Engineer: The target is a DUF4242 domain-containing protein from Nocardioides.

Target sequence: MSRGLPDSDRPGPPYVPRIDTIREHQVFLVERYQPGATLADVRASVARLDALRSQHGTVRHVSSTLVPREEAVFALFVADSVDAVIRLNRAAGLQVDRVVTGVYLTAGAHVEGVP

Starting minibinder: MLSEEDFDELEELLDELEELLDGKNNPGFKKFPPEIQKRFKRGHRFFRRYFEELREEAESGDEDEEALEYAYIDLKSQVERYFSRLIEALEKSQ

Computed backbone of the complex, before any changes:
């Protein structure tokens, strides 16, 4: 009987995650001054970064935040090195003004529907 | 593929933008709030610097052509948007 396979109607993980699943990630924050940039511009840059993912396997783009008042974009990456981040962004035609390392905390165990 | 004509076209737009930001050439610009004047001038200074970097990279022949095209397209779009916003603001202040 095929019911021994993972049941496709089995509920996913509970929406109320365990409180001890707060996760820390070593990340690289790229800061770019992009005067005149719009959400459409940032979406295009993200699409370019995603399209290059297979060629830059040691780097993963996590998120990009447009801050229009500052005319800046802040992009978050998980990577093996700063050089890997710079190479990916340059391949996507994106200027890298500054890269800083950091620790990214998520409340992922608490937030429903957020990966 | 980017040509010298592509860079000449963008340089001309940057020069036109610079003229609109010069209070002697455009007294209407001097009437904007000081922080708005600073924002446009800062953006123009950045556009000029980045343009020169891209042009130099293109002339070197060592750069990824696709990356240069993305960078050029983004830069031109941003310059055109700045130009359009400035023209619109100047027309409204009339």
């Amino acid at each position: 009987m095929s019911r021994g396979l993972p049941d496709s109607d089995r509920p996913g993980p509970p929406y109320v995650p365990r409180i001890d699943t707060i996760r820390e990630h070593q990340v690289f924050l790229v800061e770019r001054y992009q005067p005149g940039a719009t959400l459409a511009d940032v979406r295009a840059s993200v699409a370019r970064l995603d399209a290059l993912r297979s060629q830059h396997g040691t780097v993963r783009h996590v998120s990009s935040t447009l801050v229009p008042r500052e005319e800046a974009v802040f992009a978050l990456f998980v990577a093996d090195s700063v050089d890997a981040v710079i190479r990916l962004n340059r391949a996507a035609g994106l200027q890298v003004d500054r890269v800083v390392t950091g620790v990214y905390l998520t409340a992922g165990a608490h937030v429903e529907g957020v990966p | 593929m980017l040509s010298e004509e592509d860079f000449d076209e963008l340089e001309e737009l940057l020069d036109e933008l610079e003229e609109l930001l010069d209070g002697k050439n455009n007294p209407g610009f001097k009437k904007f709030p000081p922080e708005i004047q600073k924002r446009f001038k800062r953006g123009h200074r950045f556009f000029r610097r980045y343009f020169e970097e891209l042009r130099e990279e293109a002339e070197s022949g060592d750069e990824d052509e696709e990356a240069l095209e993305y960078a050029y397209i983004d830069l031109k779009s941003q310059v055109e948007r700045y130009f359009s916003r400035l023209i619109e603001a100047l027309e409204k202040s009339q």

Analyst: Every structure and outcome here is computed, with no binding measured.

Engineer: What does E63→I do? This binder loop glutamate only grazes target R90.

Analyst: The variant is far inferior to the start by the score. Isoleucine makes no steady target contact, and binder Q78 loses its hydrogen bond to target Q34. The local contacts don't explain so large a drop.

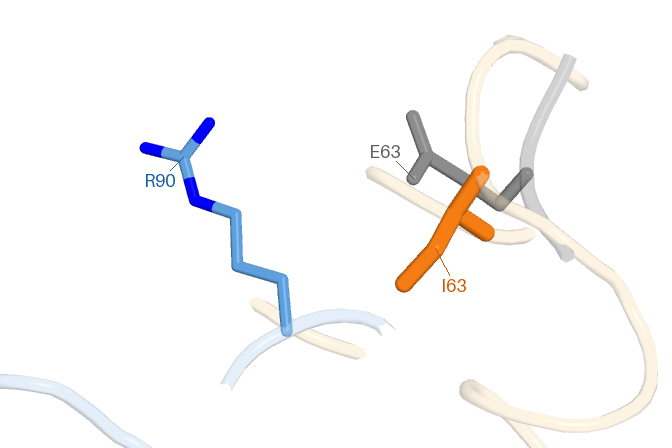
E63→I near target R90, with the old side chain gray, the new one orange and target residues blue. The close-ups each come from a single predicted structure, whose polar contacts are dashed; the text counts only contacts that most of the models share.

Engineer: And S77→G, in helix 4? The serine just brushes target D41.

Analyst: That is superior by the score and becomes the baseline. Glycine has no lasting target contact, so any benefit is probably indirect, perhaps more room for its neighbors.

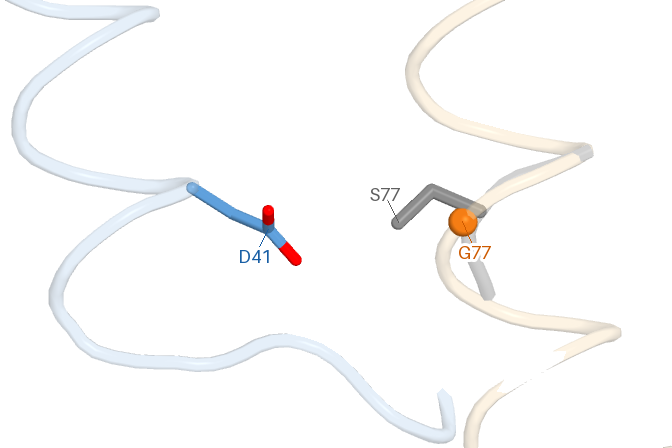
S77→G beside target D41.

Engineer: What about R39→L + F46→Y + Y50→H + D64→T? Binder R39 lies against target E71, F46 against Y33, P35 and Q95, and Y50 against Q95. D64 has no steady partner.

Analyst: By the score it is far inferior, and no reliable binding arrangement emerges. Removing the positive charge near E71 may hurt, but the mutations can't be separated.

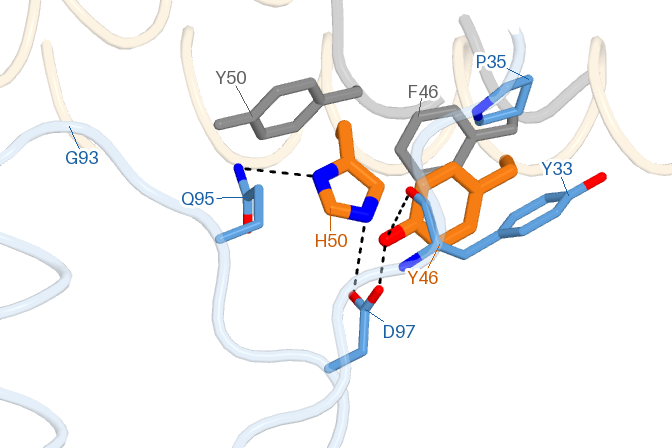
F46→Y and Y50→H with target Y33, P35, G93, Q95 and D97.

Engineer: Take F46→I + F47→Q + E63→I + D74→Q. Both phenylalanines touch target P35, E63 now has no regular contact, and D74 forms a salt bridge with target R48.

Analyst: This variant is superior by the score, so all four mutations enter the baseline. I46 rests on target Y33 and P35, and Q47 hydrogen-bonds to P35's backbone. I63 and Q74 only skim target R90 and D41, while binder E66 takes over the R48 bridge. The new polar contacts may help, though no mutation earns individual credit. E63→I, costly alone earlier, is tolerated in this company.

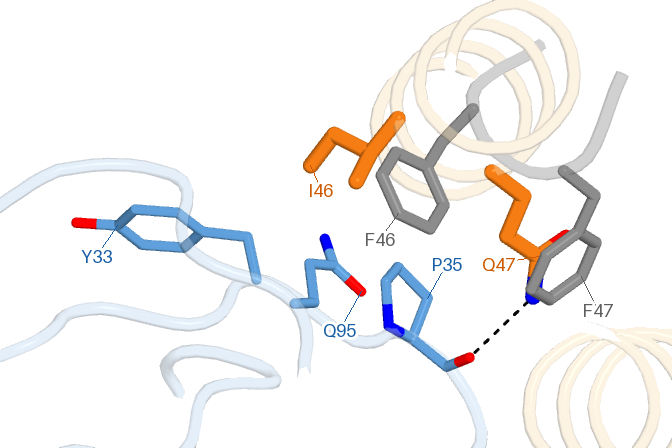
F46→I and F47→Q with target Y33, P35 and Q95.

Engineer: How does Q47→F + Y50→R + D62→E + R85→K fare? Q47 bonds to target P35 and Y50 leans on Q95. D62 grazes target R90, and R85 grazes G36 and E71.

Analyst: It comes out inferior by the score. F47 and R50 keep the packing, but E62 and K85 have no steady partners. Phenylalanine cannot make the hydrogen bond to P35, a plausible part of the cost.

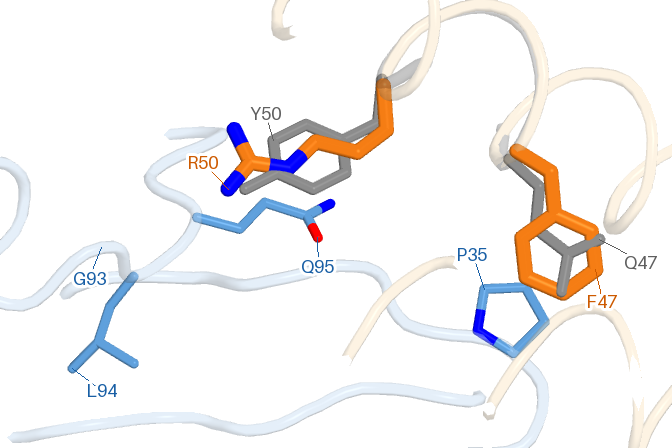
Y50→R and Q47→F with target P35, G93, L94 and Q95.

Engineer: E57→D shortens a helix 3 residue salt-bridged to target R90. Does that matter?

Analyst: The score is essentially unchanged, and the baseline stays. Aspartate keeps the bridge, suggesting either acid can reach.

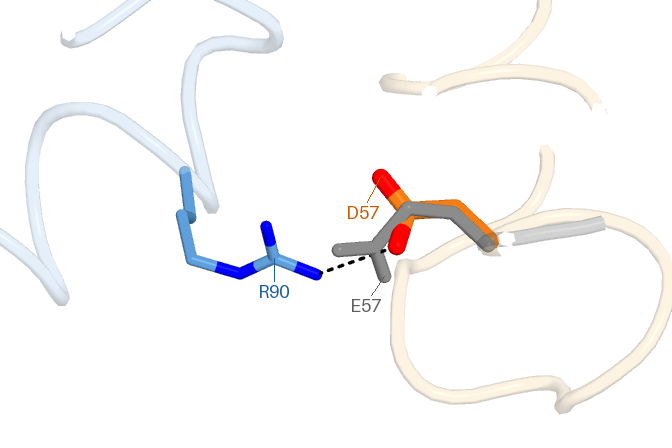
E57→D with target R90.

Engineer: What of Y50→F + I63→L + E66→L + Y70→A? Y50 meets target Q95, I63 brushes R90, E66 pairs with R48, and Y70 covers R48 and G93.

Analyst: The result is far inferior by the score. F50 and L63 keep similar contacts, but L66 loses the salt bridge and A70 no longer reaches G93. Stripping both charge and bulk from around R48 is the likely problem.

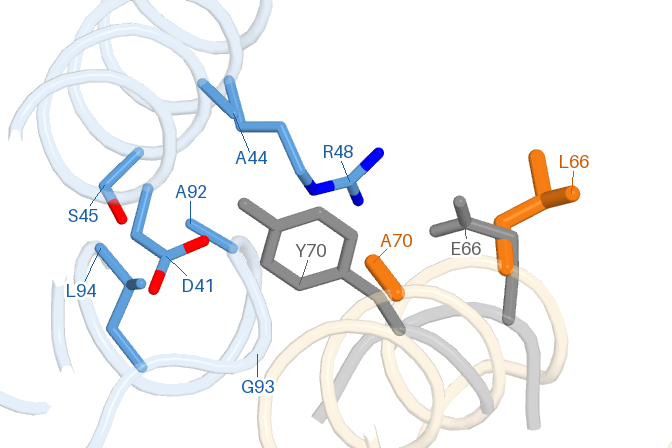
Y70→A and E66→L with target D41, A44, S45, R48, A92, G93 and L94.

Engineer: And A67→S? This helix 4 alanine lightly touches target R48 and R90 through G93.

Analyst: It is far inferior by the score. Serine hydrogen-bonds to target R48 and the A91 backbone, but binder R39 loses its bond to target P68, and binder Y82 its packing against E71. Satisfying a polar group here may pull the rest out of place.

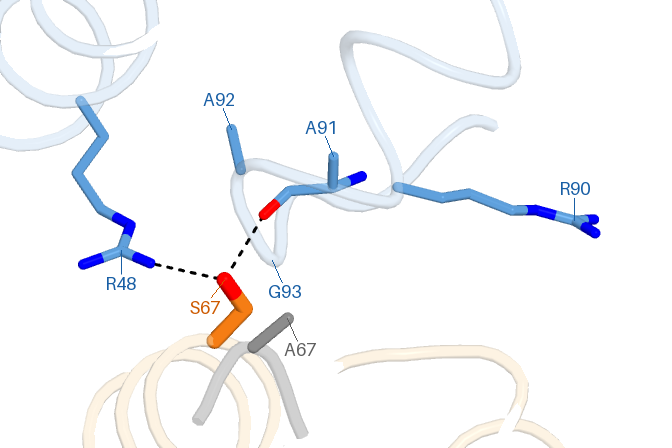
A67→S with target R48, R90, A91, A92 and G93.

Engineer: Consider R39→L + G43→S + A67→L + R81→Y. R39 now bonds to the backbone of target P68 and R69, while G43 and A67 make glancing contacts. R81 bonds to target G36, touches T38 and bridges to D41.

Analyst: By the score, this is far inferior, with no trustworthy placement on the target. Losing both arginines and enlarging two small residues could each contribute.

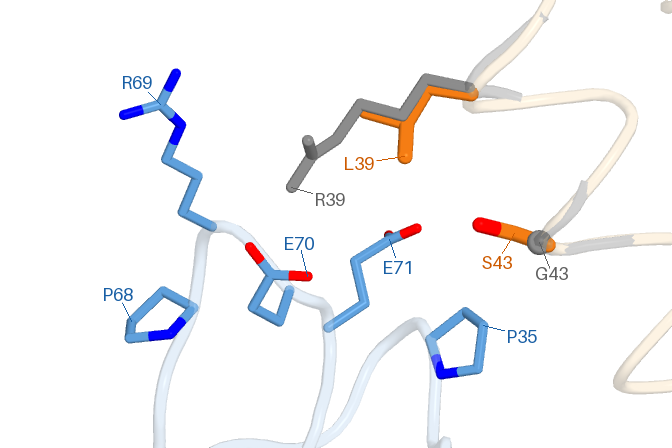
R39→L and G43→S overlaid on the baseline's pose, with target P35 and P68 through E71.

Engineer: How about Y50→H + Y70→F + Q78→N + Y82→R? Y50 touches target Q95, Y70 touches R48 and G93, and Q78 touches G36 and A37. Y82 lies against P35 and hydrogen-bonds to E71.

Analyst: It roughly ties by the score and isn't adopted. H50 adds a hydrogen bond to target D97, and F70 spreads onto A44, S45 and L94. N78 lets go of A37, and R82 of E71. Gains and losses may cancel.

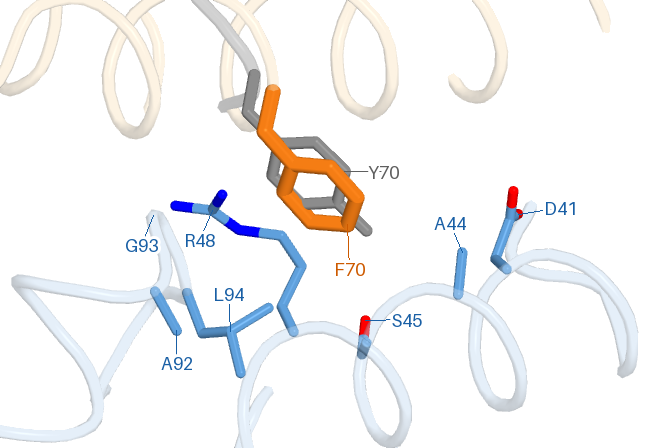
Y70→F with target D41, A44, S45, R48, A92, G93 and L94.

Engineer: What does R39→N do alone? The arginine holds target P68, R69 and E71.

Analyst: That variant is inferior by the score. Asparagine has no stable target contact, and binder Y82 also loses E71. Arginine's reach and positive charge probably suit these backbone oxygens and the nearby acid.

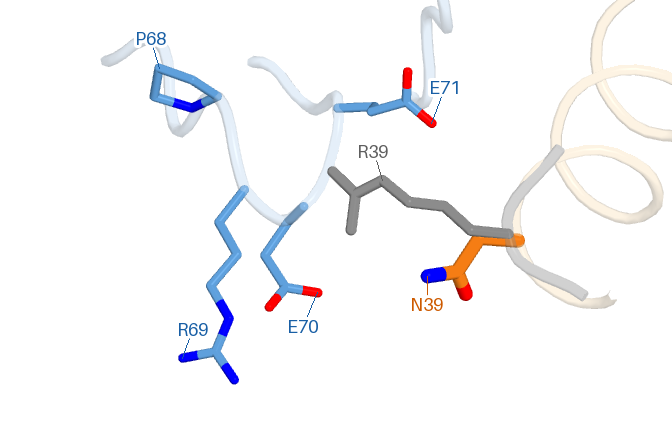
R39→N with target P68, R69, E70 and E71.

Engineer: And Q37→R, at a helix 3 position without steady target contact?

Analyst: The score hardly moves, so the baseline stands. Arginine finds no partner either, as expected away from the interface.

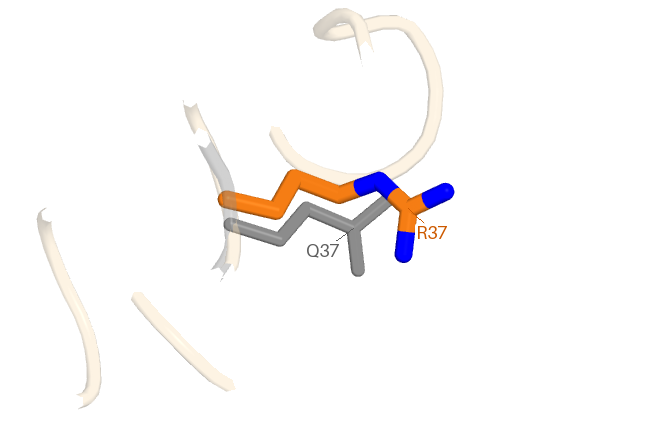
Q37→R, with no target residue close enough to draw.

Engineer: What happens with A67→H, where alanine skims target R48 and R90 through G93?

Analyst: It proves far inferior by the score. Histidine bonds to target R48 and A91 and presses against A91 and A92, while binder R39 loses target P68 and E71. As with serine, local gains seem to disturb the distant fit.

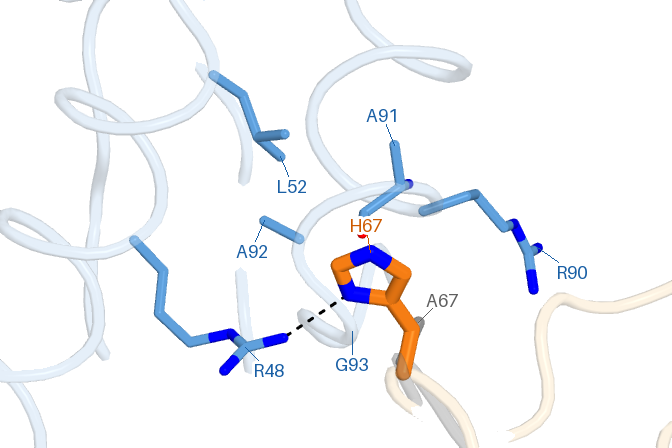
A67→H with target R48, L52 and R90 through G93.

Engineer: Take R39→Q + Q47→E + E57→H + A67→Q. R39 and Q47 bond to the target backbone, E57 pairs with target R90, and A67 sits near A91.

Analyst: This is far inferior by the score, and its position on the target is uncertain. Other mutations at binder positions 39 and 67 hurt alone, making these the likeliest causes.

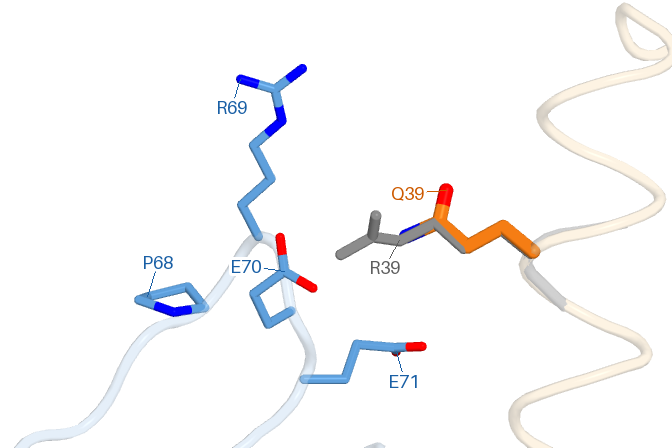
R39→Q overlaid on the baseline's pose, with target P68 through E71.

Engineer: And G43→L? This helix 3 glycine barely reaches target P35 and E71.

Analyst: By the score, leucine is inferior. It settles against P35, but binder I46 loses its packing there and Q47 its hydrogen bond. The added bulk probably displaces those neighbors.

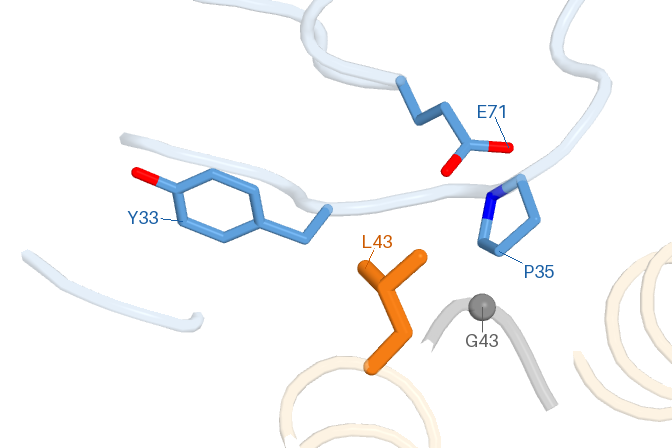
G43→L with target Y33, P35 and E71.

Engineer: What about Y50→N + D62→E + E66→S + Q78→N? These touch target Q95, R90, R48 and the G36–A37 loop, respectively.

Analyst: The variant is far inferior by the score, and the binder shifts. N50 bonds to target D97, and N78 to Y33 and Q95. E62 loses contact, S66 only grazes R48, and binder R39 releases P68 and E71. The new bonds apparently cannot replace the lost anchors.

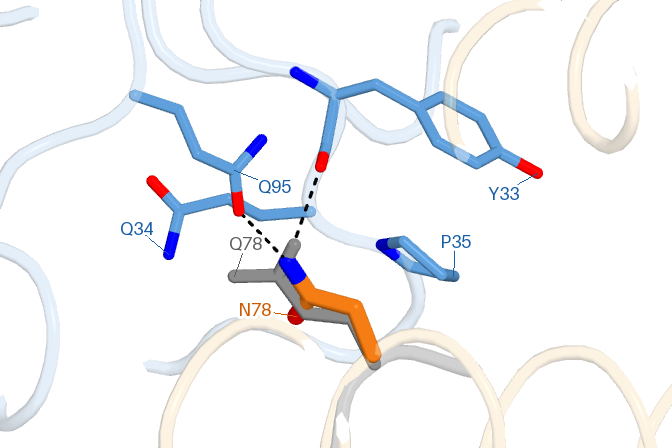
Q78→N with target Y33, Q34, P35 and Q95, the old binder overlaid on the new pose.

Engineer: How does Y70→R compare? The tyrosine spans target R48 and G93.

Analyst: It is far inferior by the score. Arginine still touches R48 but leaves G93, and binder R39 loses target P68 and E71. A flexible positive side chain beside another arginine is probably a poor substitute for the ring.

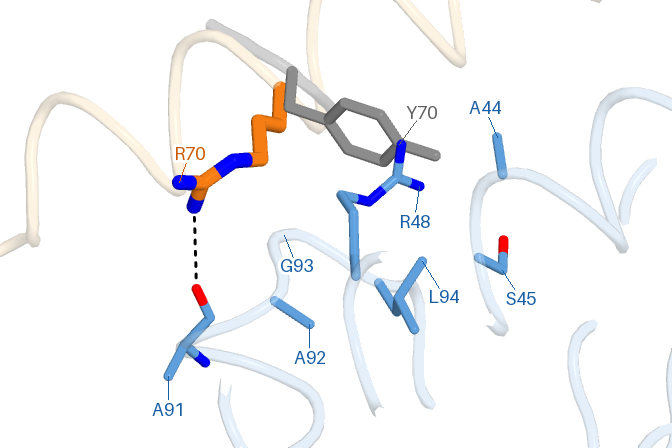
Y70→R with target A44, S45, R48 and A91 through L94.

Engineer: And R39→E + E57→Q + D62→N + I63→Y? R39 holds target P68, R69 and E71. E57 bridges to target R90, which D62 and I63 brush.

Analyst: By the score it is far inferior. None of the new residues keeps a steady target contact, and binder Y82 loses E71. Placing an acid near E71 while removing those near R90 likely spoils both charge matches.

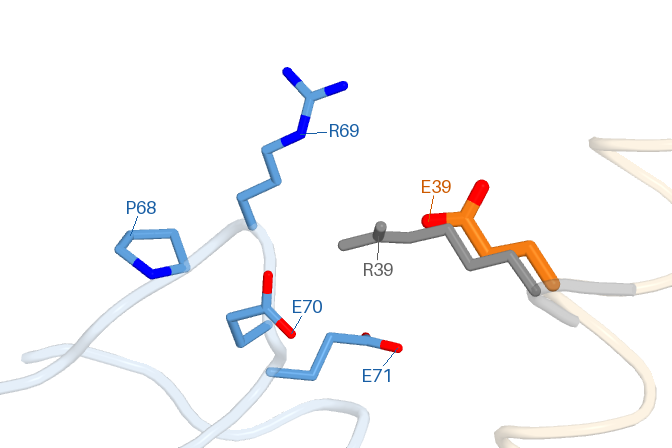
R39→E with target P68, R69, E70 and E71.

Engineer: Which design is best overall?

Analyst: The one carrying F46→I + F47→Q + E63→I + D74→Q + S77→G. It is far superior to the start by the score, with a confidently predicted interface.

Its sequence: MLSEEDFDELEELLDELEELLDGKNNPGFKKFPPEIQKRFKRGHRIQRRYFEELREEAESGDIDEEALEYAYIQLKGQVERYFSRLIEALEKSQ

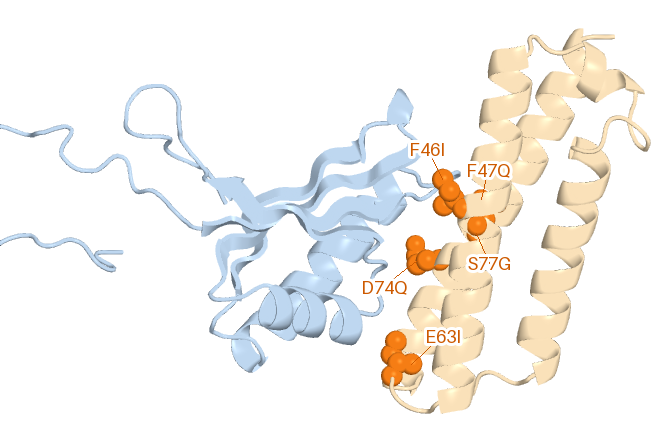
The final complex, target pale blue and binder pale orange, with side chains that differ from the start as orange spheres.

Engineer: What does this target want from a binder?

Analyst: The predictions favor long, positive side chains at binder 39, facing target P68, R69 and E71, and at 81, facing D41, though 81 is never changed alone. Acids at binder 57 and 66 match target R90 and R48. Around target P35, the favored combination is hydrophobic I46 and hydrogen-bonding Q47, supported by Y82, while binder Y50 covers target Q95 and Q78 meets G36 and A37.

They also favor an aromatic ring at binder 70, glycine at 43 and 77, and alanine at 67. Avoid shortening R39, putting positive charge at 70, or adding bulk at 43 or polar groups at 67, where new contacts come with losses elsewhere.